Nanobody substitutions at the surface of an archaeal methyltransferase type 11 domain-containing protein

The target was a methyltransferase type 11 domain-containing protein from a Thermoproteota archaeon, represented by this sequence: MLSIGYRLLYSYVDSFRLTKVAHYSRLLRVIRYLPPLRTVVDIGAGYGIISDLIHLAVGTLYLIEKNPVLLEKIRSKTHEFENVETILADALNLPFTDDFADLVYFHDSFDEISDKVLALQEAERIIKRGGYLAVLDWDRGRLTTRIKEILLRRMGFPVNCWNLKEITSVIKGTGLRIMVARSNIDGSMTILAKKEKS

The starting binder was a nanobody (VHH) of 119 residues: QVKLQESGGGLVQPGESLTLSCAVSVRDFSSYFMGWYRQAPGKQREMVASISSRGRTSYLDSVKGRFTVSRDNTKNTVKLQMNSLKPEDTAIYYCNALRVTEDRRSNYWGQGTQVTVSS

Modelled complex:
């Protein structure tokens, strides 16, 4: 018999299959207005929920995950995709040269990163001049997100959500220019920032 | 042909130190992202330490403060200084050289060296 916390975890994981279109749709709404994305980096790919859809819209997709168990699950889903690369690495020390990617994104992964400032600095370093940063995560300014955070912590997930103002302040501190910053009614937030060419 | 050769593994007592070394035969070694990974029996391979081409380092939380990664670009070597070793550090340790550019990914692994910390 599974504990209540374990049953809630299974219910959450199962909803990933039903919510793939919603997850892709949030990211797609950000990227559809951008120039063609040749090189894209997904920070904290997790279970790889959106990678099997996103790879169709980009040139090469790099999936970064520091948890080796999660990375093996991603590898099993994506090993047949010629344009998907998986790398076991820390968001705080990314294995890419400066000015590498057209887009770096955090999709439901930013809340679990221990040093959010250092992670954003590392993301800025690898973004090409003229490239983009996207952060799609839950907004702690919303009551529904604060409730979800409490529940996830009780289930043992090490989440620490930030509000929109906190994240945009740090992004500005890296020198990236905010293009979109909105808190969505579903409790999520969407941030798009650009690295200027000069 | 690229070759990574780890050395310096062995059997030690808890609290002792080891220095692992990796000799790397790649062209343009200074441009590579270098990493130390380990795999214990029945577990997935995990990143222990990494050092970028610019010298920035990152560590697994459980080894932070005990382990130090360094590189010597004139000798094409990467070292892992392991202090205050614990039985849970027992694993095969692998050296990895990774360079990812827009056009190419070069990813090389060594054979591994055994580190055993007696319980």
């Amino acid at each position: 018999m599974l504990s209540i916390g374990y049953r809630l975890l299974y219910s959450y994981v199962d909803s990933f299959r039903l919510t793939k279109v919603a997850h892709y749709s949030r990211l797609l709404r950000v990227i559809r207005y951008l120039p063609p994305l040749r090189t894209v980096v997904d920070i904290g790919a997790g279970y790889g929920i959106i990678s099997d859809l996103i790879h169709l819209a980009v040139g090469t997709l790099y999936l970064i995950e520091k948890n080796p168990v999660l990375l093996e699950k991603i590898r099993s889903k994506t090993h047949e995709f010629e344009n998907v690369e998986t790398i076991l690495a820390d968001a705080l020390n990314l294995p890419f040269t400066d000015d590498f990617a057209d887009l770096v994104y955090f999709h439901d992964s930013f809340d679990e990163i221990s040093d959010k400032v250092l992670a954003l600095q590392e993301a800025e370093r690898i973004i090409k001049r003229g490239g983009y940063l996207a952060v799609l995560d839950w907004d702690r300014g919303r009551l529904t997100t604060r409730i979800k955070e409490i529940l996830l912590r009780r289930m043992g997930f090490p989440v620490n959500c930030w509000n929109l103002k906190e994240i945009t302040s740090v992004i500005k501190g890296t020198g990236l220019r905010i293009m979109v910053a909105r808190s969505n009614i579903d409790g999520s937030m969407t941030i798009l920032a650009k690295k200027e060419k000069s | 042909q690229v070759k990574l050769q780890e050395s310096g593994g062995g059997l030690v007592q808890p609290g002792e130190s080891l220095t692992l070394s990796c000799a790397v035969s790649v062209r343009d070694f200074s441009s590579y992202f270098m990493g130390w990974y380990r795999q214990a029996p029945g577990k997935q391979r995990e990143m222990v330490a990494s050092i970028s081409s610019r010298g920035r380092t990152s560590y697994l939380d459980s080894v932070k403060g005990r382990f130090t990664v360094s590189r010597d670009n004139t000798k094409n070597t990467v070292k892992l200084q392991m202090n205050s070793l614990k039985p849970e550090d027992t694993a095969i340790y692998y050296c990895n050289a990774l360079r990812v550019t827009e056009d190419r990914r070069s990813n090389y692994w060594g054979q591994g060296t055994q580190v055993t910390v007696s319980s």

Residues were numbered sequentially along each chain, without an antibody numbering scheme. Nothing was measured in the laboratory; both the structures and the effects on binding were computed.

The site centered on a target strand and the loop following it, from Glu85 to Phe100. In the starting model, the binder's CDR2 met the polar part of this loop: Ser50 and the Arg56 backbone hydrogen-bonded to target Asn93, and Ser58 to target Asp90. Binder Arg54 and Arg56 formed salt bridges with target Asp98 and Glu122, respectively. Phe33 of CDR1 lay across target Asn93, Leu94 and Pro95.

In CDR3, Leu98 rested on target Pro95, and Val100 sat against an aromatic patch made of target Tyr62, Phe96 and Phe100. Binder Glu102 paired with target Arg38 and Lys128, and binder Arg105 with target Glu85. From the framework, Tyr37 contacted target Leu88, Met47 met target Asp90, and Gln44 reached target Pro68 and Glu72. Each step was made on the best design so far, called the template, and was compared with it.

Step 1. The predicted effect of Ser58Asn on binding was strongly detrimental. In the template, this CDR2 serine hydrogen-bonded to target Asp90 and lay against target Asn93. The variant could not be placed reliably on the target, so its contacts were unknown. Asparagine can also donate a hydrogen bond, but its amide is bulkier and reaches farther than a serine hydroxyl, which suggested that polarity alone was insufficient here. Ser58 was retained.

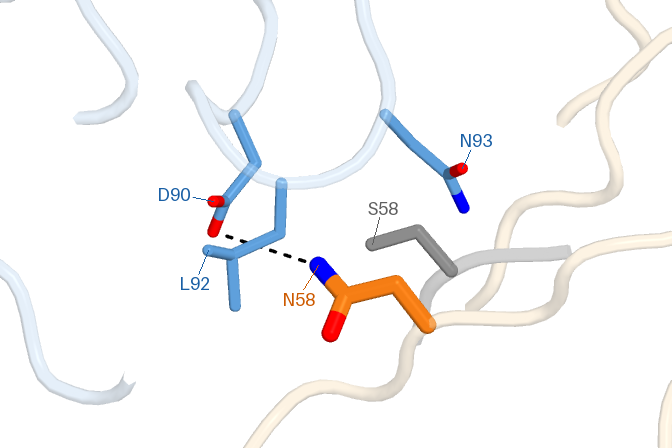
Ser58Asn near target Asp90, Leu92 and Asn93, with the old side chain in gray, the new one in orange and target residues in blue. Here and below, any dashes link polar atoms that lie close in one sampled model; the text counts only contacts that most of the models share.

Step 2. The Leu98Tyr variant was predicted to bind the target worse. The tyrosine kept this CDR3 position's contact with target Pro95 and extended to target Ile87, while binder Val100 gained backbone hydrogen bonds with target Pro95 and Thr97. Elsewhere, binder Gln44 lost its packing against target Pro68, as did binder Ser58 against target Asn93. The larger ring may have shifted the nanobody, adding local contacts at the expense of the overall fit. The template was unchanged.

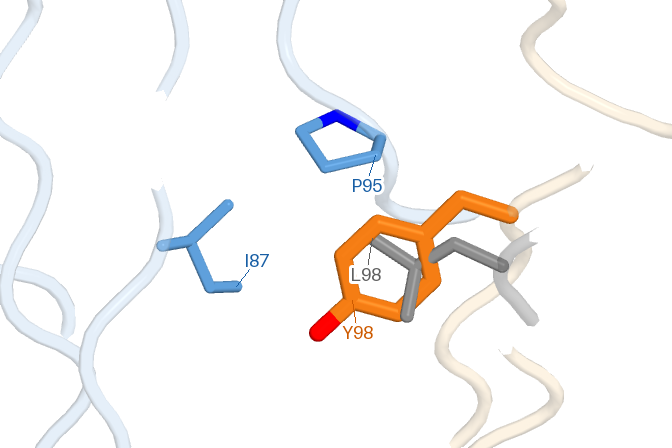
Leu98Tyr beside target Ile87 and Pro95.

Step 3. Introducing Val100Trp lowered predicted binding to the target. The CDR3 valine had touched target Tyr62, Phe96 and Phe100. Tryptophan kept Tyr62 and Phe96, exchanged Phe100 for target Ile87, and added backbone hydrogen bonding to target Thr97. Although an indole is chemically compatible with aromatic neighbors, it was probably too large to sit in the patch as the compact, branched valine had. The substitution was not kept.

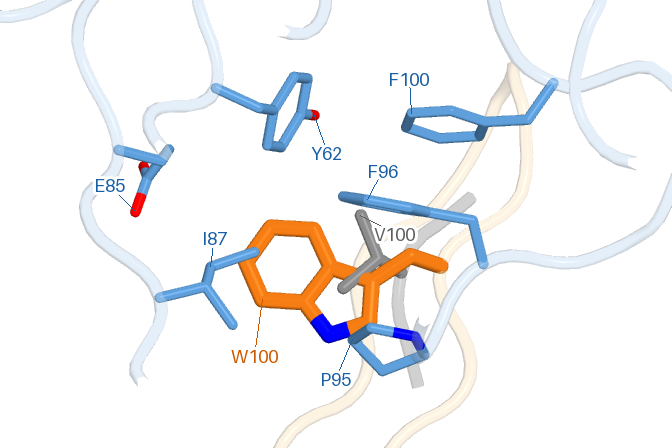
Val100Trp among target Tyr62, Ile87, Phe96 and Phe100.

Step 4. The computed effect of Ser58Lys on binding was severely detrimental. No dependable arrangement of the complex emerged once the serine that bonded to target Asp90 and touched target Asn93 was gone. Lysine could in principle have paired with the aspartate, but opposite charges help only where the side chain fits. Together with step 1, this suggested that position 58 had room for little more than serine, which stayed in the template.

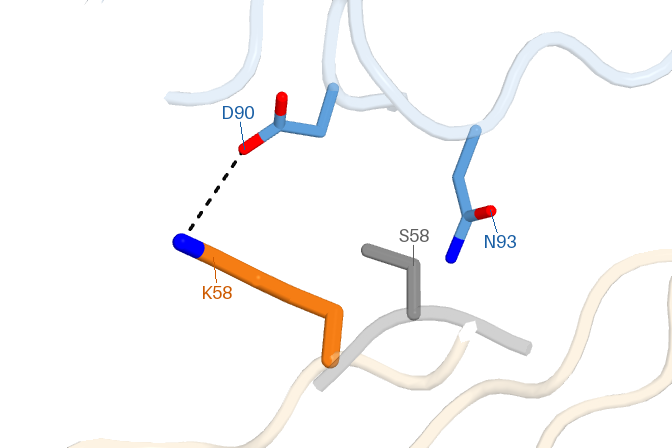
Ser58Lys with target Asp90 and Asn93.

Step 5. The variant combining Phe33Leu, Ser52Tyr and Val100Ala was predicted to bind the target far worse. In the template, Phe33 covered target Asn93 to Pro95, Ser52 of CDR2 only grazed target Asn93, and Val100 occupied the aromatic patch. The variant's model was too uncertain to show new contacts. Alanine may have left the patch underfilled, and tyrosine may have crowded the target loop, but the loss could not be assigned to any one substitution. None was carried forward.

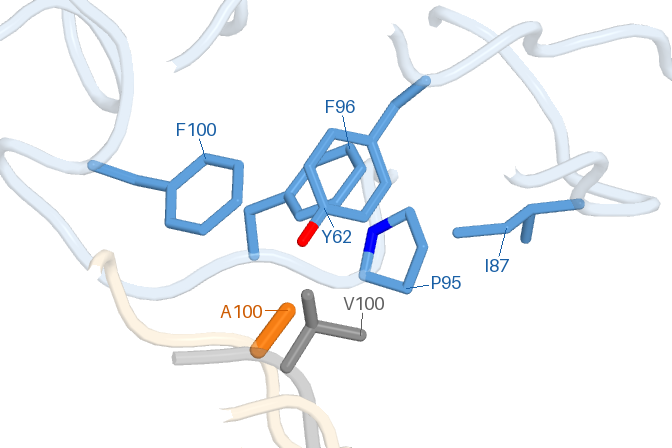
Val100Ala facing target Tyr62, Ile87, Pro95, Phe96 and Phe100.

Step 6. Introducing Ser50Leu, Arg56Ser and Asp103Met together sharply lowered predicted binding. Ser50 and Arg56 had both engaged target Asn93, and Arg56 had also paired with target Glu122, whereas Asp103 of CDR3 had no consistent target contact. The variant had no reliable binding orientation. Leucine lacks the hydroxyl of Ser50, and serine lacks the charge and reach of Arg56, so disruption of CDR2 was a plausible cause, although the effects were not separated. The template was retained.

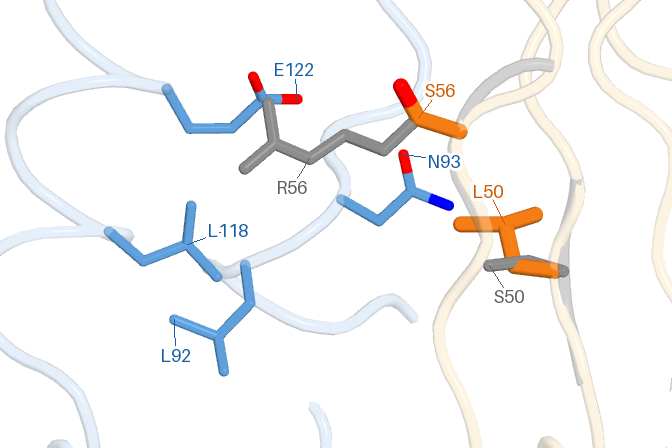
Arg56Ser and Ser50Leu, superimposed on the template's position, with target Leu92, Asn93, Leu118 and Glu122.

Step 7. The modelled effect of Ser52Trp on binding was highly detrimental. Serine had made only glancing contact with target Asn93, yet with tryptophan the complex could no longer be modelled with confidence. Position 52 lay in the same loop as Ser50 and Arg56, and a large ring there may have kept them from approaching the target. The same reasoning could apply to the tyrosine in step 5: a lightly engaged residue need not have spare room around it. Ser52 was kept.

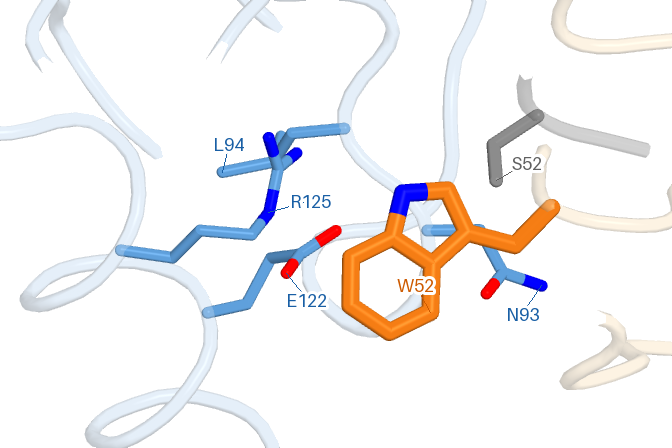
Ser52Trp near target Asn93, Leu94, Glu122 and Arg125.

Step 8. The Val100Ile variant was predicted to bind the target better. Isoleucine touched target Tyr62, Phe96 and Phe100, just as valine had, and binder Ser58 gained packing against target Asp90. Isoleucine preserves the branching of valine while adding one carbon, so it probably filled the aromatic patch more completely without the bulk of tryptophan. This variant became the template.

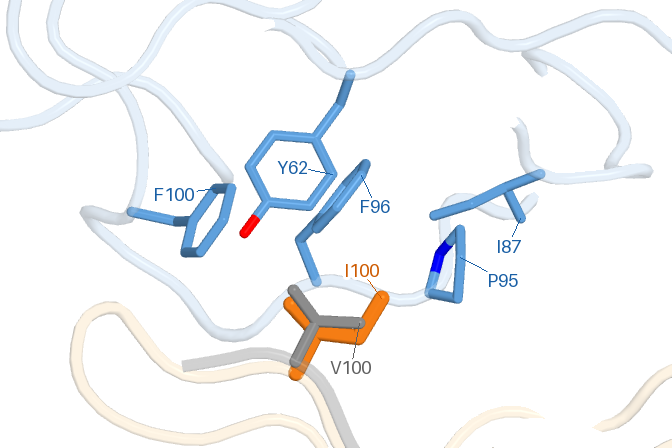
Val100Ile against target Tyr62, Ile87, Pro95, Phe96 and Phe100.

Step 9. Introducing Glu102Arg left predicted binding essentially intact. The CDR3 glutamate's salt bridges with target Arg38 and Lys128 gave way to a positive charge close to both. However, the arginine packed against target Phe100, hydrogen-bonded to its backbone and paired with target Asp102, while binder Ile100 gained a backbone hydrogen bond with target Thr97. The gains may have offset the losses, or the original salt bridges may have contributed little. The template kept Glu102.

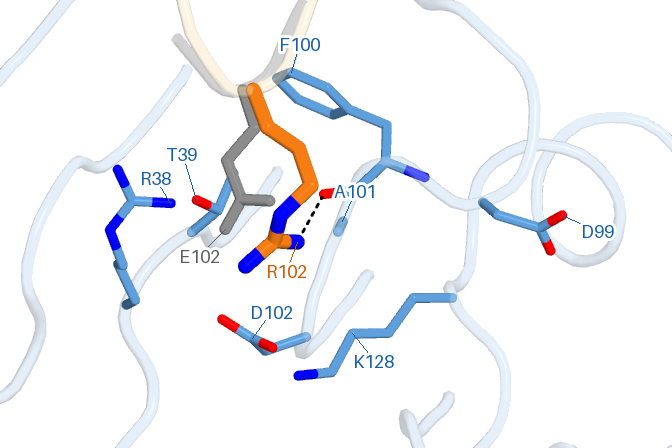
Glu102Arg with target Arg38, Phe100, Asp102 and Lys128.

Step 10. The predicted effect of Phe33Leu on binding was favorable. The smaller CDR1 side chain still met target Asn93 and Pro95 but no longer reached target Leu94. Binder Ile100 gained packing against target Ile87 and a backbone hydrogen bond with target Pro95, and binder Met47 came against target Asp90. Binder Glu102 lost its packing and salt bridge with target Arg38. Since position 33 itself gained no partner, the benefit may have come from a small resettling of the interface. Leu33 joined Ile100 in the template.

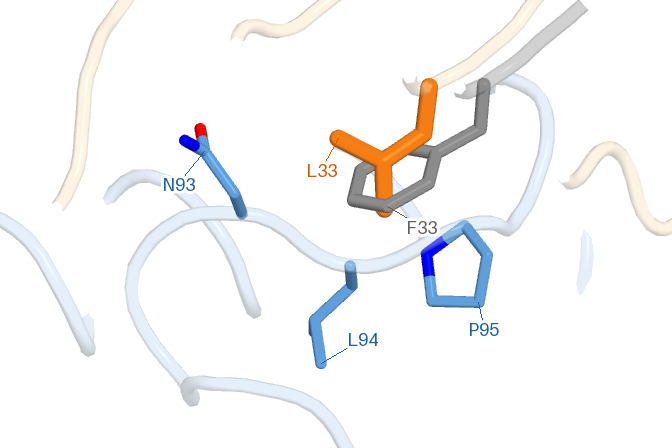
Phe33Leu beside target Asn93, Leu94 and Pro95.

Step 11. The variant carrying Ser50His, Ile51Gly and Ile100Ser was computed to bind the target much worse. Ser50 had hydrogen-bonded to target Asn93, which Ile51 only brushed, and Ile100 had contacted the aromatic patch along with target Ile87 and Pro95. No trustworthy placement was obtained for the variant. Serine removed hydrophobic surface at position 100, histidine added bulk at position 50, and glycine may have loosened CDR2. Any of these could have contributed, and all were discarded.

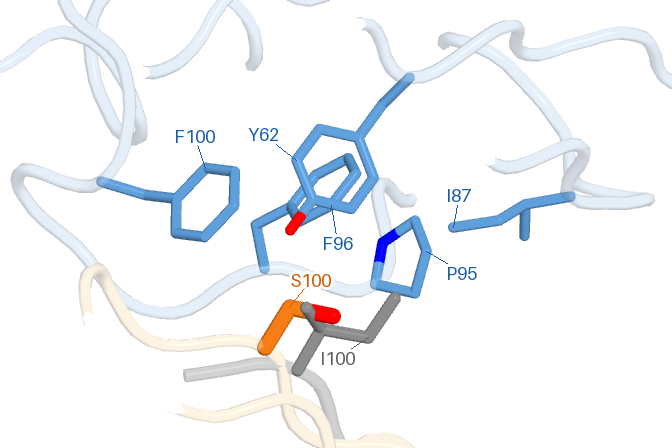
Ile100Ser among target Tyr62, Ile87, Pro95, Phe96 and Phe100.

Step 12. Introducing Leu33Phe, Arg99Tyr and Thr101Ser raised predicted binding to the target. The restored Phe33 regained target Leu94. In CDR3, Tyr99 lay against target Thr97, whereas arginine had scarcely reached target Pro95, and Ser101 preserved the threonine's contact with target Thr97. Binder Ser58 gained packing against target Asn93, while the contacts that binder Met47 and Ile100 had acquired in step 10 were lost. The variant differed from the step 8 design only by Arg99Tyr and Thr101Ser, which implied that this pair was helpful, possibly through the tyrosine's new packing. Neither was tested alone, nor was the pair tested with Leu33. All three substitutions entered the template.

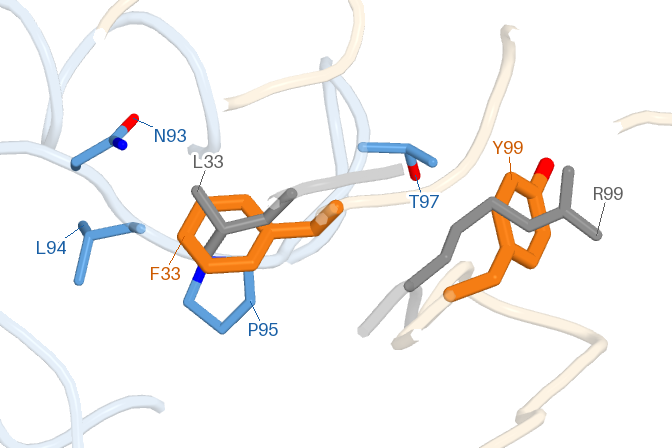
Leu33Phe and Arg99Tyr along target Asn93, Leu94, Pro95 and Thr97.

Step 13. The computed effect of Arg105Ser on binding was approximately neutral. This CDR3 arginine had formed a salt bridge with target Glu85, and serine made no persistent contact in its place. The bridge probably contributed little, as is common when water competes for both charges. With no clear gain, the template retained Arg105.

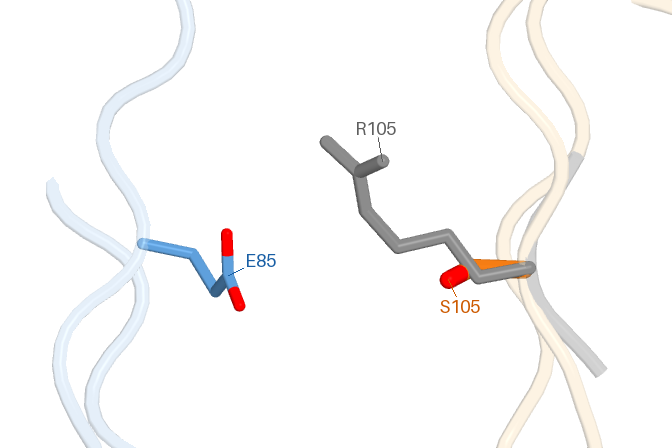
Arg105Ser opposite target Glu85.

Step 14. The Glu102Arg variant, remade on the current template, was predicted to bind the target about as well. Arginine again gave up the salt bridges with target Arg38 and Lys128, sat near their like charges, and engaged target Phe100 through packing and a hydrogen bond to its backbone. This time it formed no salt bridge with target Asp102, which strengthened the inference that charge pairing mattered little at this position. Binder Glu102 remained.

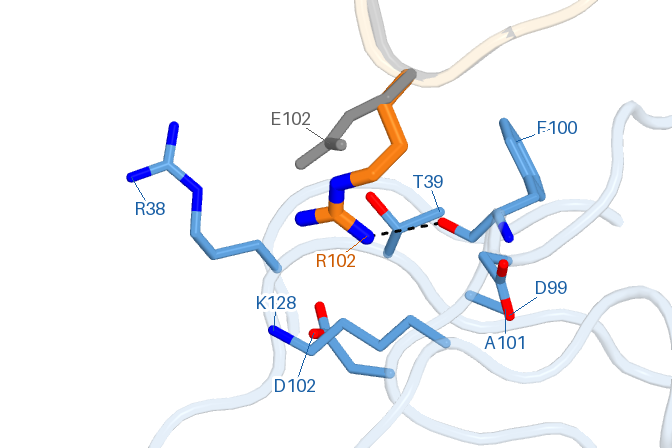
Glu102Arg near target Arg38, Asp99, Phe100, Asp102 and Lys128.

Step 15. Introducing Phe33Met, Ile51Thr and Glu102Lys lowered predicted binding. Methionine preserved the contacts with target Asn93, Leu94 and Pro95, and threonine, like isoleucine, only skimmed target Asn93. Lysine lost the glutamate's contacts with target Arg38 and Lys128 and placed a positive charge near the latter. Binder Ile100 gained packing and a backbone hydrogen bond with target Pro95, binder Met47 regained target Asp90, and binder Ser58 lost its packing against target Asn93. These contacts did not clearly explain the decline, particularly as a positive charge had been tolerated at position 102. The template was unchanged.

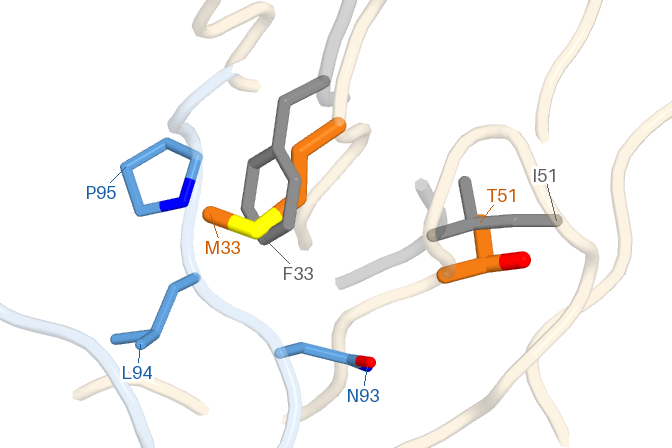
Phe33Met and Ile51Thr with target Asn93, Leu94 and Pro95.

The best design overall came from step 12 and differed from the start by Arg99Tyr, Val100Ile and Thr101Ser, all in CDR3. Its interface was modelled with confidence, and it was predicted to bind far better than the starting nanobody.

Its sequence was: QVKLQESGGGLVQPGESLTLSCAVSVRDFSSYFMGWYRQAPGKQREMVASISSRGRTSYLDSVKGRFTVSRDNTKNTVKLQMNSLKPEDTAIYYCNALYISEDRRSNYWGQGTQVTVSS

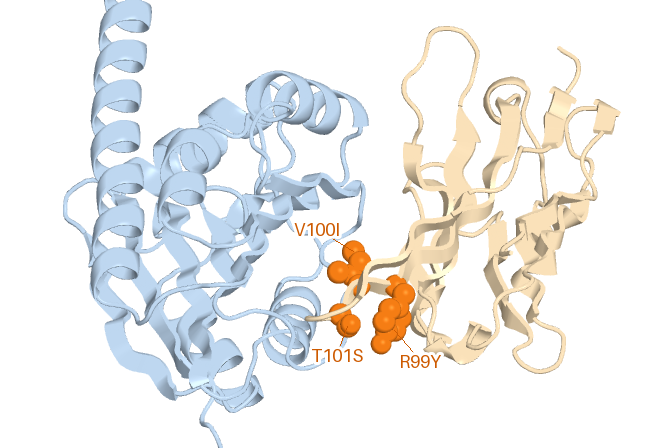
The whole final complex, with the target in pale blue, the binder in pale orange and the side chains that differ from the start as orange spheres.

Overall, the predictions favored a binder that fitted closely along the target loop from Asp90 to Phe100. Opposite target Asp90 and Asn93, they favored small serines at binder positions 58 and 52. Ser50 and Arg56 also appeared worth preserving, although they were changed only in combinations. Over target Pro95, the preference was for leucine at binder position 98 and a hydrophobic residue at position 33, where leucine did better in the direct comparison and phenylalanine was present in the best design. The aromatic patch of target Tyr62, Phe96 and Phe100 was best matched by a medium-sized, branched isoleucine at binder position 100, flanked by Tyr99 and Ser101. The salt bridges of binder Glu102 and Arg105 could each be given up with little predicted effect. The changes to avoid, according to the predictions, were larger side chains at binder positions 52 and 58, bulky aromatic rings at 98 and 100 and, on the weaker evidence of combined substitutions, a very small residue at 100.